Q: The target is a bacterial HicB family antitoxin, from a type II toxin-antitoxin system: MRYPIAIEPGTDGSAYGVIVPDLPGCFSAGNTLDEAVANAEEAILLFLEDAIEEGTMPPAASTLEALRSRADFSGWTWALANVDLAKLSTKAVRVNITVPDRLLTAIDSYAERHGETRSGFLTRAAMEAMRAA

The starting design is an antibody Fv: VH: EVKLVESGPELKKPGETVKISCKASGFISTYDIINWVKQAPGKGLKWMGWIDIEYGEPTYADDFKGRFAFSLETSASTAYLQINNLKNEDTATYFCARNVASGVFQQYWGQGTTLTVSS VL: DIVMTQAPATLSVTPGDRVSLSCRASQSVYSNVYWYQQKSHESPRLLLKYVNIRESGIPSRFSGSGSGSDFTLTINSVEPEDVGMYYCQNIVYPPRTFGGGTKLEIK

The predicted pose of the binder on its target:
């Protein structure tokens, strides 16, 4: 997924401000151009994650041609920020699994004693097992 | 030079409505945002939300969804904060703050509007 | 909501001291932290953007560091005019919560 970004260099070239014209209020900055672009990709990812969690569709990206016609970007550098949605925070996905009944009872009892849900326990346990491997 | 001038102090009773203005001196870019910040007497800063200039779309912090409304009059370079059904806990200083798109998001603050709500 | 926790609540110092103010986020905010100064009866003043980028006109004695969830504002050599409240702010898309503040005062 790609969004156009407009980049302003700092006064002494030590800092770069980035706006994302299609995502109002989505700002980033960096001390180098590469850092500013990377931080913009992160800022867009967080913006999209919040929009999706609130049940809204993300705004469609404009074309560079449509945005470059705006005079308030004169002297700014244009780029395309590529956002990898695989880097989103873990989203809960509903799944159906089969678990032996006695084990499920033990899981639920353990989770209750430790202030966890069934799903919370299973997620934590899976992550711990995968790290140990 | 960008300056933000807020409307004067307000004295209100519970149940009334207030509308606080924040006028920018100079040109407002469509990519600027206007934040609203509450500071109760003797307390810290509380972010209320913002409004973007391009679409005029407000975003509210959860505590400020309902009785609070942000709006714009772009022809007058003015942002508004309206508070309906005033409560005693609305007594505070209300700041507007503008992030401009340039200068790595230079920020400008209004002088604050003091609101007193008492019966 | 992201909670920003500042420490200490009050810091009493002598002019010339190097001081550090702590800000901790309840979850990672990456580098999305602003720092503010508010003097008595004044509007807040932005000091640092994105951890370590000084706002125009801010003296070089103010610097910032940190990433993720732990952030520090450092005043290399405190001056009497630095008295006031200092706030950190998470600027990840809302709510953009402020910390509770640290009061800086001169002994």
């Amino acid at each position: 997924m790609r969004y156009p970004i407009a980049i302003e260099p700092g006064t002494d070239g030590s800092a770069y401000g980035v706006i994302v014209p299609d995502l109002p209020g989505c700002f980033s900055a960096g001390n180098t151009l590469d850092e500013a672009v990377a931080n913009a990709e992160e800022a867009i990812l967080l913006f999209l994650e919040d929009a999706i969690e609130e049940g809204t569709m993300p705004p469609a990206a404009s074309t560079l041609e449509a945005l470059r016609s705006r005079a308030d970007f004169s002297g700014w550098t244009w780029a395309l920020a590529n956002v990898d949605l695989a880097k989103l925070s873990t989203k809960a996905v509903r799944v159906n699994i089969t678990v032996p009944d006695r084990l499920l009872t033990a899981i639920d009892s353990y989770a209750e004693r430790h202030g966890e849900t069934r799903s919370g326990f299973l997620t934590r346990a899976a992550m711990e097992a995968m790290r140990a491997a | 030079e960008v300056k933000l001038v807020e409307s004067g102090p307000e004295l209100k009773k519970p149940g009334e409505t207030v509308k606080i203005s924040c006028k920018a001196s100079g040109f407002i870019s469509t990519y600027d945002i206007i934040n609203w910040v509450k500071q109760a007497p003797g307390k810290g800063l509380k972010w209320m939300g913002w409004i973007d200039i391009e679409y005029g779309e407000p975003t509210y912090a959860d505590d400020f969804k309902g009785r609070f409304a942000f709006s714009l009059e772009t022809s007058a370079s003015t942002a508004y904060l309206q508070i309906n059904n005033l409560k005693n806990e609305d007594t505070a200083t209300y700041f507007c703050a503008r992030n401009v798109a340039s200068g790595v998001f230079q920020q400008y603050w209004g002088q604050g509007t003091t609101l007193t709500v008492s019966s | 909501d992201i909670v920003m926790t500042q420490a200490p609540a009050t810091l009493s110092v002598t002019p010339g001291d190097r001081v550090s103010l702590s800000c901790r986020a309840s979850q990672s905010v990456y580098s999305n932290v602003y720092w503010y100064q508010q003097k008595s009866h004044e509007s807040p003043r932005l000091l640092l953007k994105y951890v370590n980028i000084r706002e125009s006109g801010i003296p070089s004695r103010f610097s910032g560091s940190g990433s993720g969830s732990d952030f520090t504002l450092t005043i290399n050599s405190v001056e009497p005019e630095d008295v006031g409240m200092y706030y950190c702010q998470n600027i990840v898309y809302p709510p953009r919560t402020f910390g509770g503040g640290t009061k800086l005062e001169i002994k």

How does it sit on the target?

A: All structures and outcomes here come from computation, not measurement. Binder residues are marked HC (heavy chain) or LC (light chain), unmarked residues are the target's, and numbering is sequential along each chain.

HC F105 lies against strand residues G17, V18, I19 and F27, while the backbones of HC G103 and HC V104 hydrogen-bond to E8. HC I33 also meets F27, and HC Y31 covers a patch around I19, P21 and F73. LC Y50 rests on S28 and A29, and LC Y30 and LC Y93 face a helix bearing E42, L46 and D50.

Q: Does a design with HC Y31W, HC A101I and LC N32M retain less affinity than the start?

A: Yes, it is predicted to retain less. The tryptophan covers the same patch as the tyrosine but hydrogen-bonds to D72 instead of R70. The isoleucine fills space against I19 and W76, and the methionine only grazes the target. These contacts don't explain the loss.

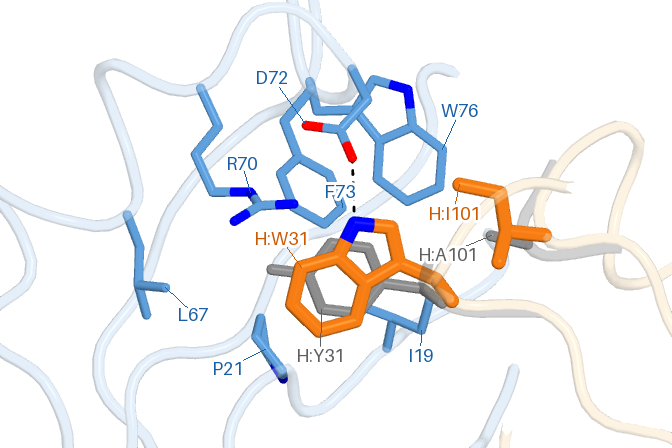
HC Y31W and HC A101I near I19, R70, D72 and W76, with old side chains gray, new ones orange and target residues blue. Throughout, dashed lines are the polar contacts of just the one model drawn; only those that persist from model to model count as bonds in the text.

Q: Does combining HC I33V, HC A101I and LC V92A lose or gain affinity relative to the start?

A: It loses predicted affinity. The shorter HC V33 no longer reaches F27, and HC V104 loses its backbone bond to E8. Those losses may outweigh the packing of HC I101 against I19, F27 and W76. LC 92 makes little contact either way.

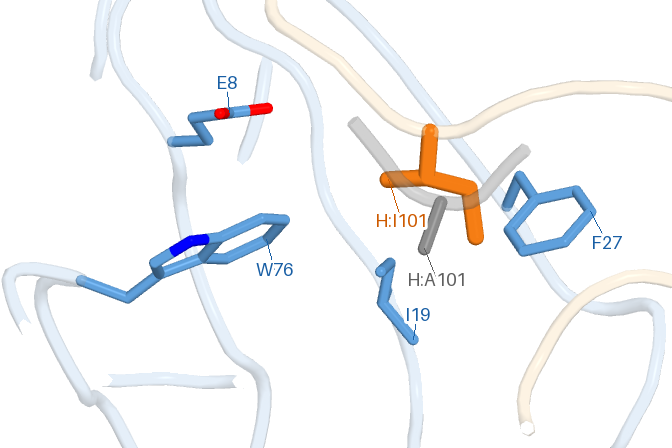
HC A101I with E8, I19, F27 and W76.

Q: Would a design with HC S102P, HC F105S and LC R54H outcompete the start?

A: No, it would be expected to lose. Serine at HC 105 hydrogen-bonds to E8 but gives up the ring's broad contact with the strands, a plausible cost. The proline only brushes the target, and LC 54 stays out of the interface.

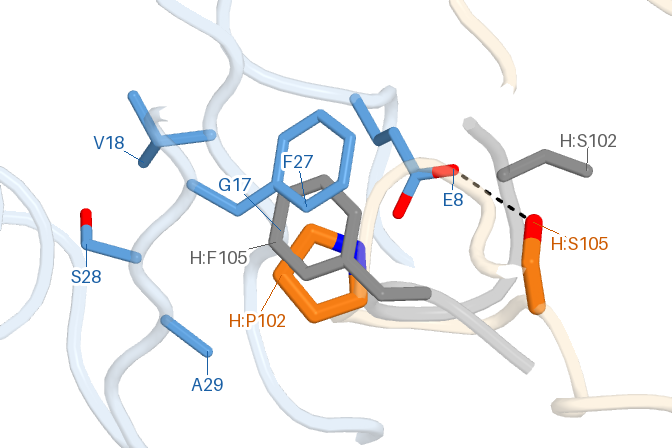
HC F105S and HC S102P near E8, V18 and F27, with the old binder laid onto the new pose.

Q: Do LC Y30H and LC P94R strengthen binding?

A: Yes, modelled binding strengthens, and both substitutions carry forward. The histidine keeps the tyrosine's contact with E42 and L46 and adds a hydrogen bond to E42. Where proline hardly met D50, the arginine forms a salt bridge and a backbone hydrogen bond, and it reaches E54. Both seem suited to this acidic helix.

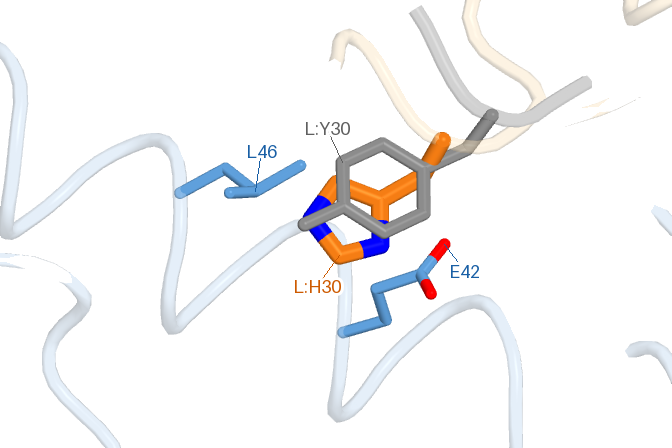
LC Y30H with E42 and L46.

Q: In which direction do HC E54L, HC A101E and LC Y93R shift affinity?

A: Upward, by prediction, so this becomes the best design so far. LC R93 replaces the tyrosine's neutral contacts with salt bridges to E49 and D50, though LC R94 loses its own bridge to D50. HC L54 trades a salt bridge with R70 for packing against P24, and HC E101 meets I19. Charge matching may help, but no substitution is isolated.

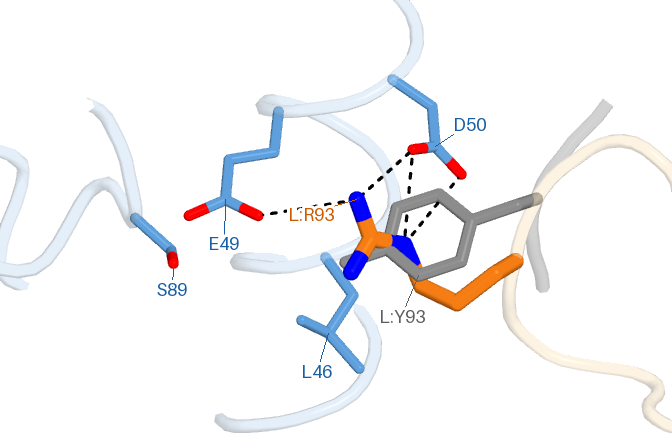
LC Y93R with L46, E49 and D50.

Q: With HC F105N, LC N32R and LC V92A, does the binder retain less affinity than the best design so far?

A: No, it is computed to hold more, and all three are kept. HC N105 gives up some packing but stays on F27 and hydrogen-bonds to the V18 backbone. LC 32, previously without steady contact, now forms a salt bridge with E42 and bonds to S28 and the N39 backbone. These polar gains may outweigh the packing LC A92 gives up on A43 and L46.

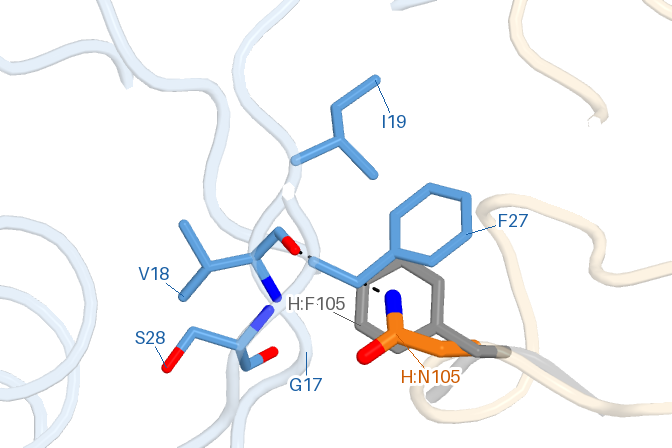
HC F105N with G17, V18, I19 and F27.

Q: Is affinity lost or gained with HC L54R, HC V104I and LC H30Y?

A: Neither, in the prediction, so they are not kept. HC R54 pairs with D22 but sits near the like-charged R70, effects that may cancel. The isoleucine repeats the valine's contacts, and LC Y30 drops the hydrogen bond to E42.

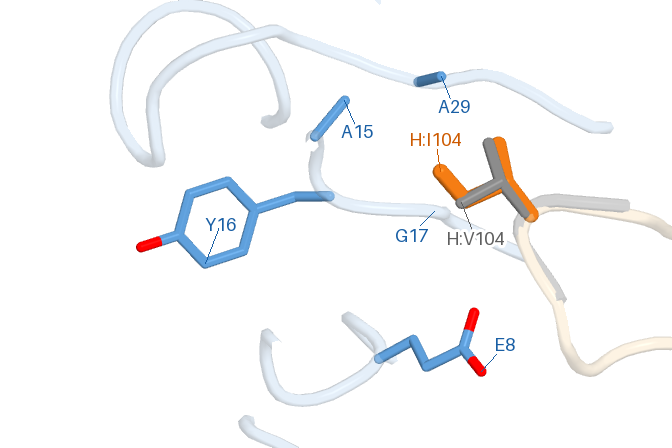
HC V104I with E8, A15 and G17.

Q: Would a design with LC H30M, LC R32Q and LC N52T outcompete the best so far?

A: No, it is predicted to lose. Methionine preserves the histidine's packing without its bond to E42, and glutamine loses the arginine's salt bridge and hydrogen bonds. LC 52 remains marginal, so a looser hold around E42 is the likelier cause.

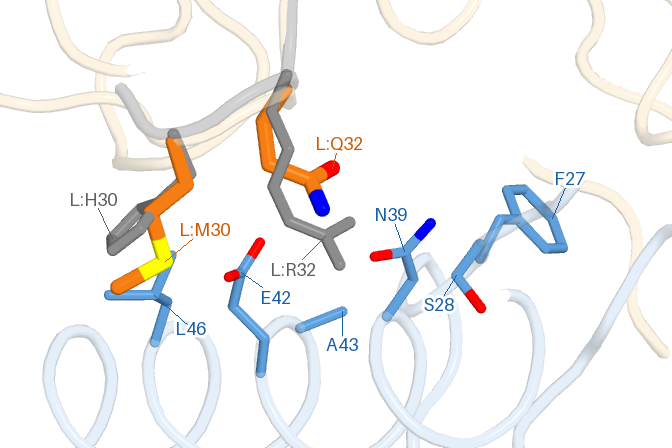
LC R32Q and LC H30M with S28, N39, E42 and L46.

Q: Do HC D52N, LC Y50L and LC R94N strengthen binding?

A: No, computed binding weakens. The leucine lacks the tyrosine's packing and hydrogen bond at S28. LC R94, which bridges to D50 and E54 in the best design so far, loses both charge pairs as asparagine. Either loss could matter, while HC 52 stays against P24.

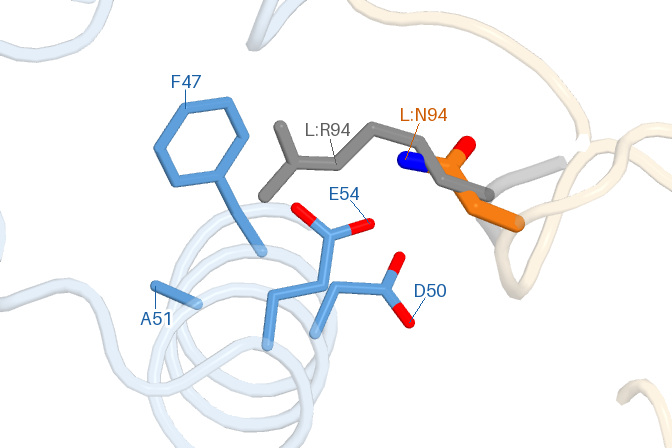
LC R94N with F47, D50 and E54.

Q: Which way do HC Y31F and HC E101D move affinity?

A: Neither way, by prediction, and the best design so far stands. Phenylalanine keeps the ring's packing without the hydrogen bond to R70, which HC T30 now supplies. The shorter aspartate holds I19 but loses W76.

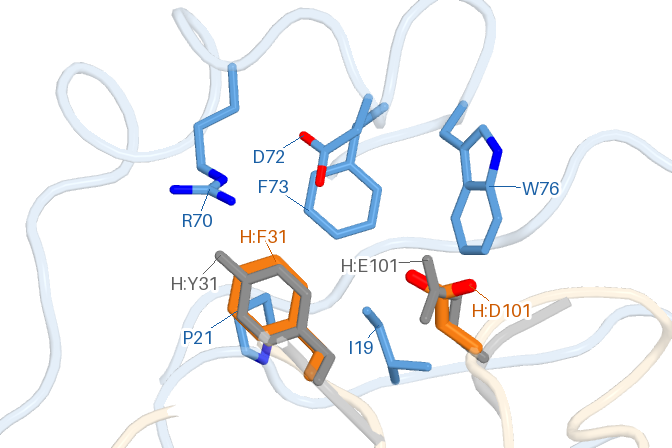
HC Y31F and HC E101D with I19, R70, F73 and W76.

Q: Does a design with HC N99E and HC N105T retain less affinity?

A: Yes, it is expected to retain less. HC 99 still meets F27, but the threonine loses the V18 bond and most contact with F27. Next door, HC V104 lets go of E8 and G17, suggesting that the loop sits less well.

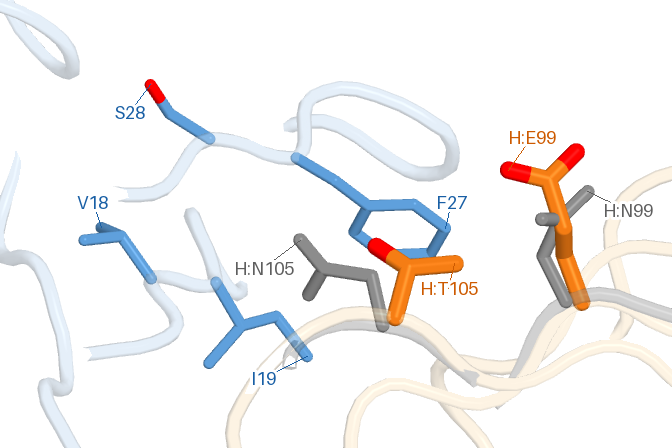
HC N105T and HC N99E with V18, I19 and F27.

Q: Does pairing HC Y31F with HC L54H lose or gain affinity?

A: Neither gain nor loss is predicted, so neither is kept. Phenylalanine again covers the tyrosine's patch, and histidine gives up the leucine's contact with P24. Both the hydroxyl and that contact appear dispensable.

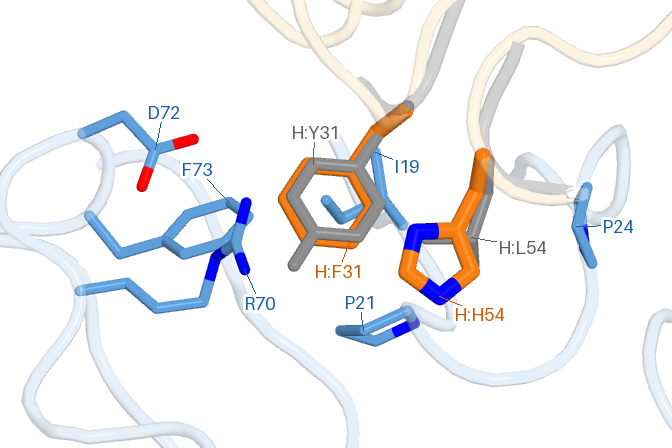
HC Y31F and HC L54H with P21, P24, R70 and F73.

Q: Would a design with HC L54E, LC R32N and LC R93Y outcompete the best so far?

A: No, it is predicted to lose by a wide margin. All three restore starting residues. LC N32 keeps only a hydrogen bond to E42, LC Y93 forfeits salt bridges to E49, D50 and E53, and HC E54 leaves P24. Removing so much positive charge opposite the acidic helix probably contributes.

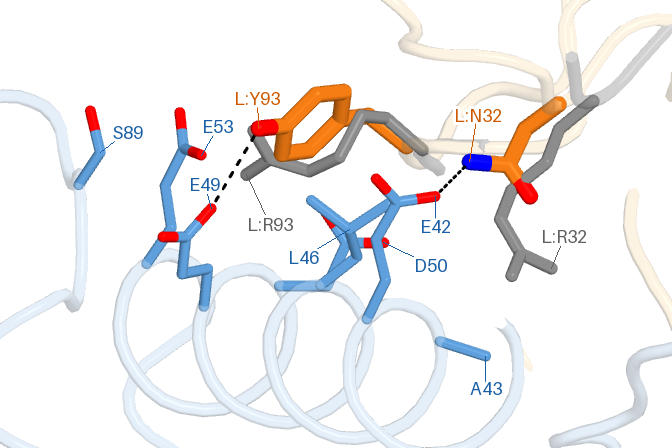
LC R93Y and LC R32N with E42, E49, D50 and E53.

Q: Do HC I33Y, HC E101D and LC Y50D strengthen binding?

A: No, modelled binding gets much weaker. LC D50 scarcely reaches S28 and A29, where the tyrosine rested, and the bulkier HC Y33 loses P24. HC V104 and HC N105 also lose strand contacts. HC E101D again loses W76 but is tolerated in an earlier design, so the other two substitutions are likelier causes.

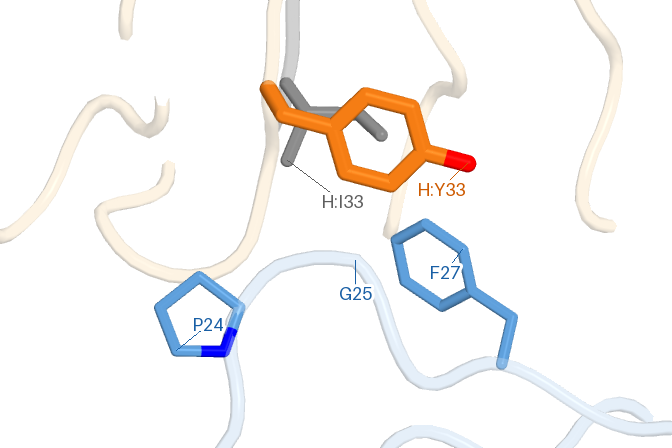
HC I33Y with P24, G25 and F27.

Q: In which direction do HC Y31L and HC N105W shift affinity?

A: Downward, by prediction. Leucine keeps I19 and F73 but loses the tyrosine's contacts with P21 and R70. Tryptophan lies against I19 and F27 without the asparagine's bond to V18, and nearby loop residues lose packing, perhaps because of its bulk.

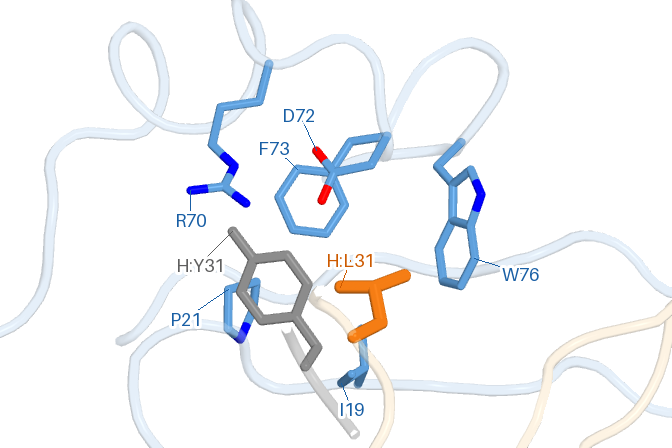
HC Y31L with I19, P21, R70 and F73.

Q: Does a design with LC R32F and LC Y50F retain less affinity?

A: No, its computed affinity is about the same, and neither is carried forward. LC F32 exchanges the arginine's polar bonds for packing along E42, A43 and L46. LC F50 loses the S28 hydrogen bond but covers F27, S28 and A29. Aromatic packing apparently can compensate here.

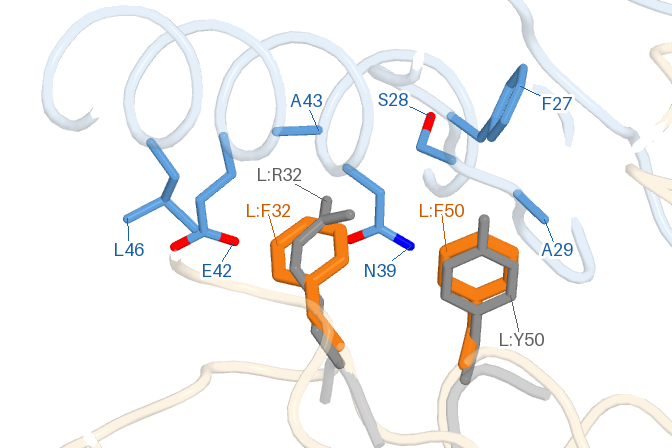
LC R32F and LC Y50F with F27, S28, E42 and L46.

Q: Is affinity lost or gained with HC Y55L and HC E101R?

A: Neither, in the model, so they are set aside. The arginine keeps I19 and W76 and adds F73 and a salt bridge to D72. The leucine loses P59, and hydrogen bonds to V18 and G25 disappear elsewhere, possibly offsetting that gain.

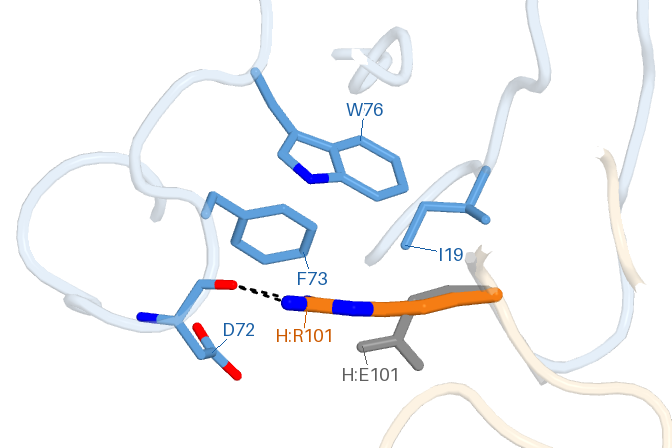
HC E101R with I19, D72, F73 and W76.

Q: Which design is best overall?

A: The one carrying HC E54L, HC A101E, HC F105N, LC Y30H, LC N32R, LC V92A, LC Y93R and LC P94R: VH: EVKLVESGPELKKPGETVKISCKASGFISTYDIINWVKQAPGKGLKWMGWIDILYGEPTYADDFKGRFAFSLETSASTAYLQINNLKNEDTATYFCARNVESGVNQQYWGQGTTLTVSS VL: DIVMTQAPATLSVTPGDRVSLSCRASQSVHSRVYWYQQKSHESPRLLLKYVNIRESGIPSRFSGSGSGSDFTLTINSVEPEDVGMYYCQNIARRPRTFGGGTKLEIK

It is predicted to bind far better than the start, with a confidently modelled interface.

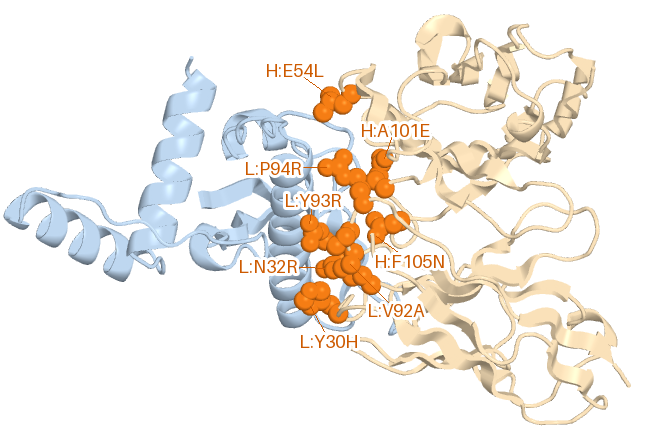
The final complex, with the target pale blue, the binder pale orange and side chains that differ from the start as orange spheres.

Q: What does this target want from a binder?

A: The predictions favor positive charge and hydrogen-bond donors along the acidic helix: arginines at LC 93 and LC 94 for E49, D50, E53 and E54, and LC H30 and LC R32 for E42. Phenylalanine packing also appears to serve at LC 32.

Elsewhere they favor tyrosine or phenylalanine at HC 31 and LC 50, isoleucine at HC 33 against F27, and a heavy-chain loop whose backbone bonds to E8. Asparagine suits HC 105, although its bond to V18 can vanish without a predicted penalty. HC 54 and HC 101 accept varied side chains.

Because the substitutions come in groups, individual blame is inferred. Still, the predictions argue against stripping the arginines facing the helix, removing the ring at HC 31 or LC 50, resizing HC 33, or placing serine, threonine or tryptophan at HC 105.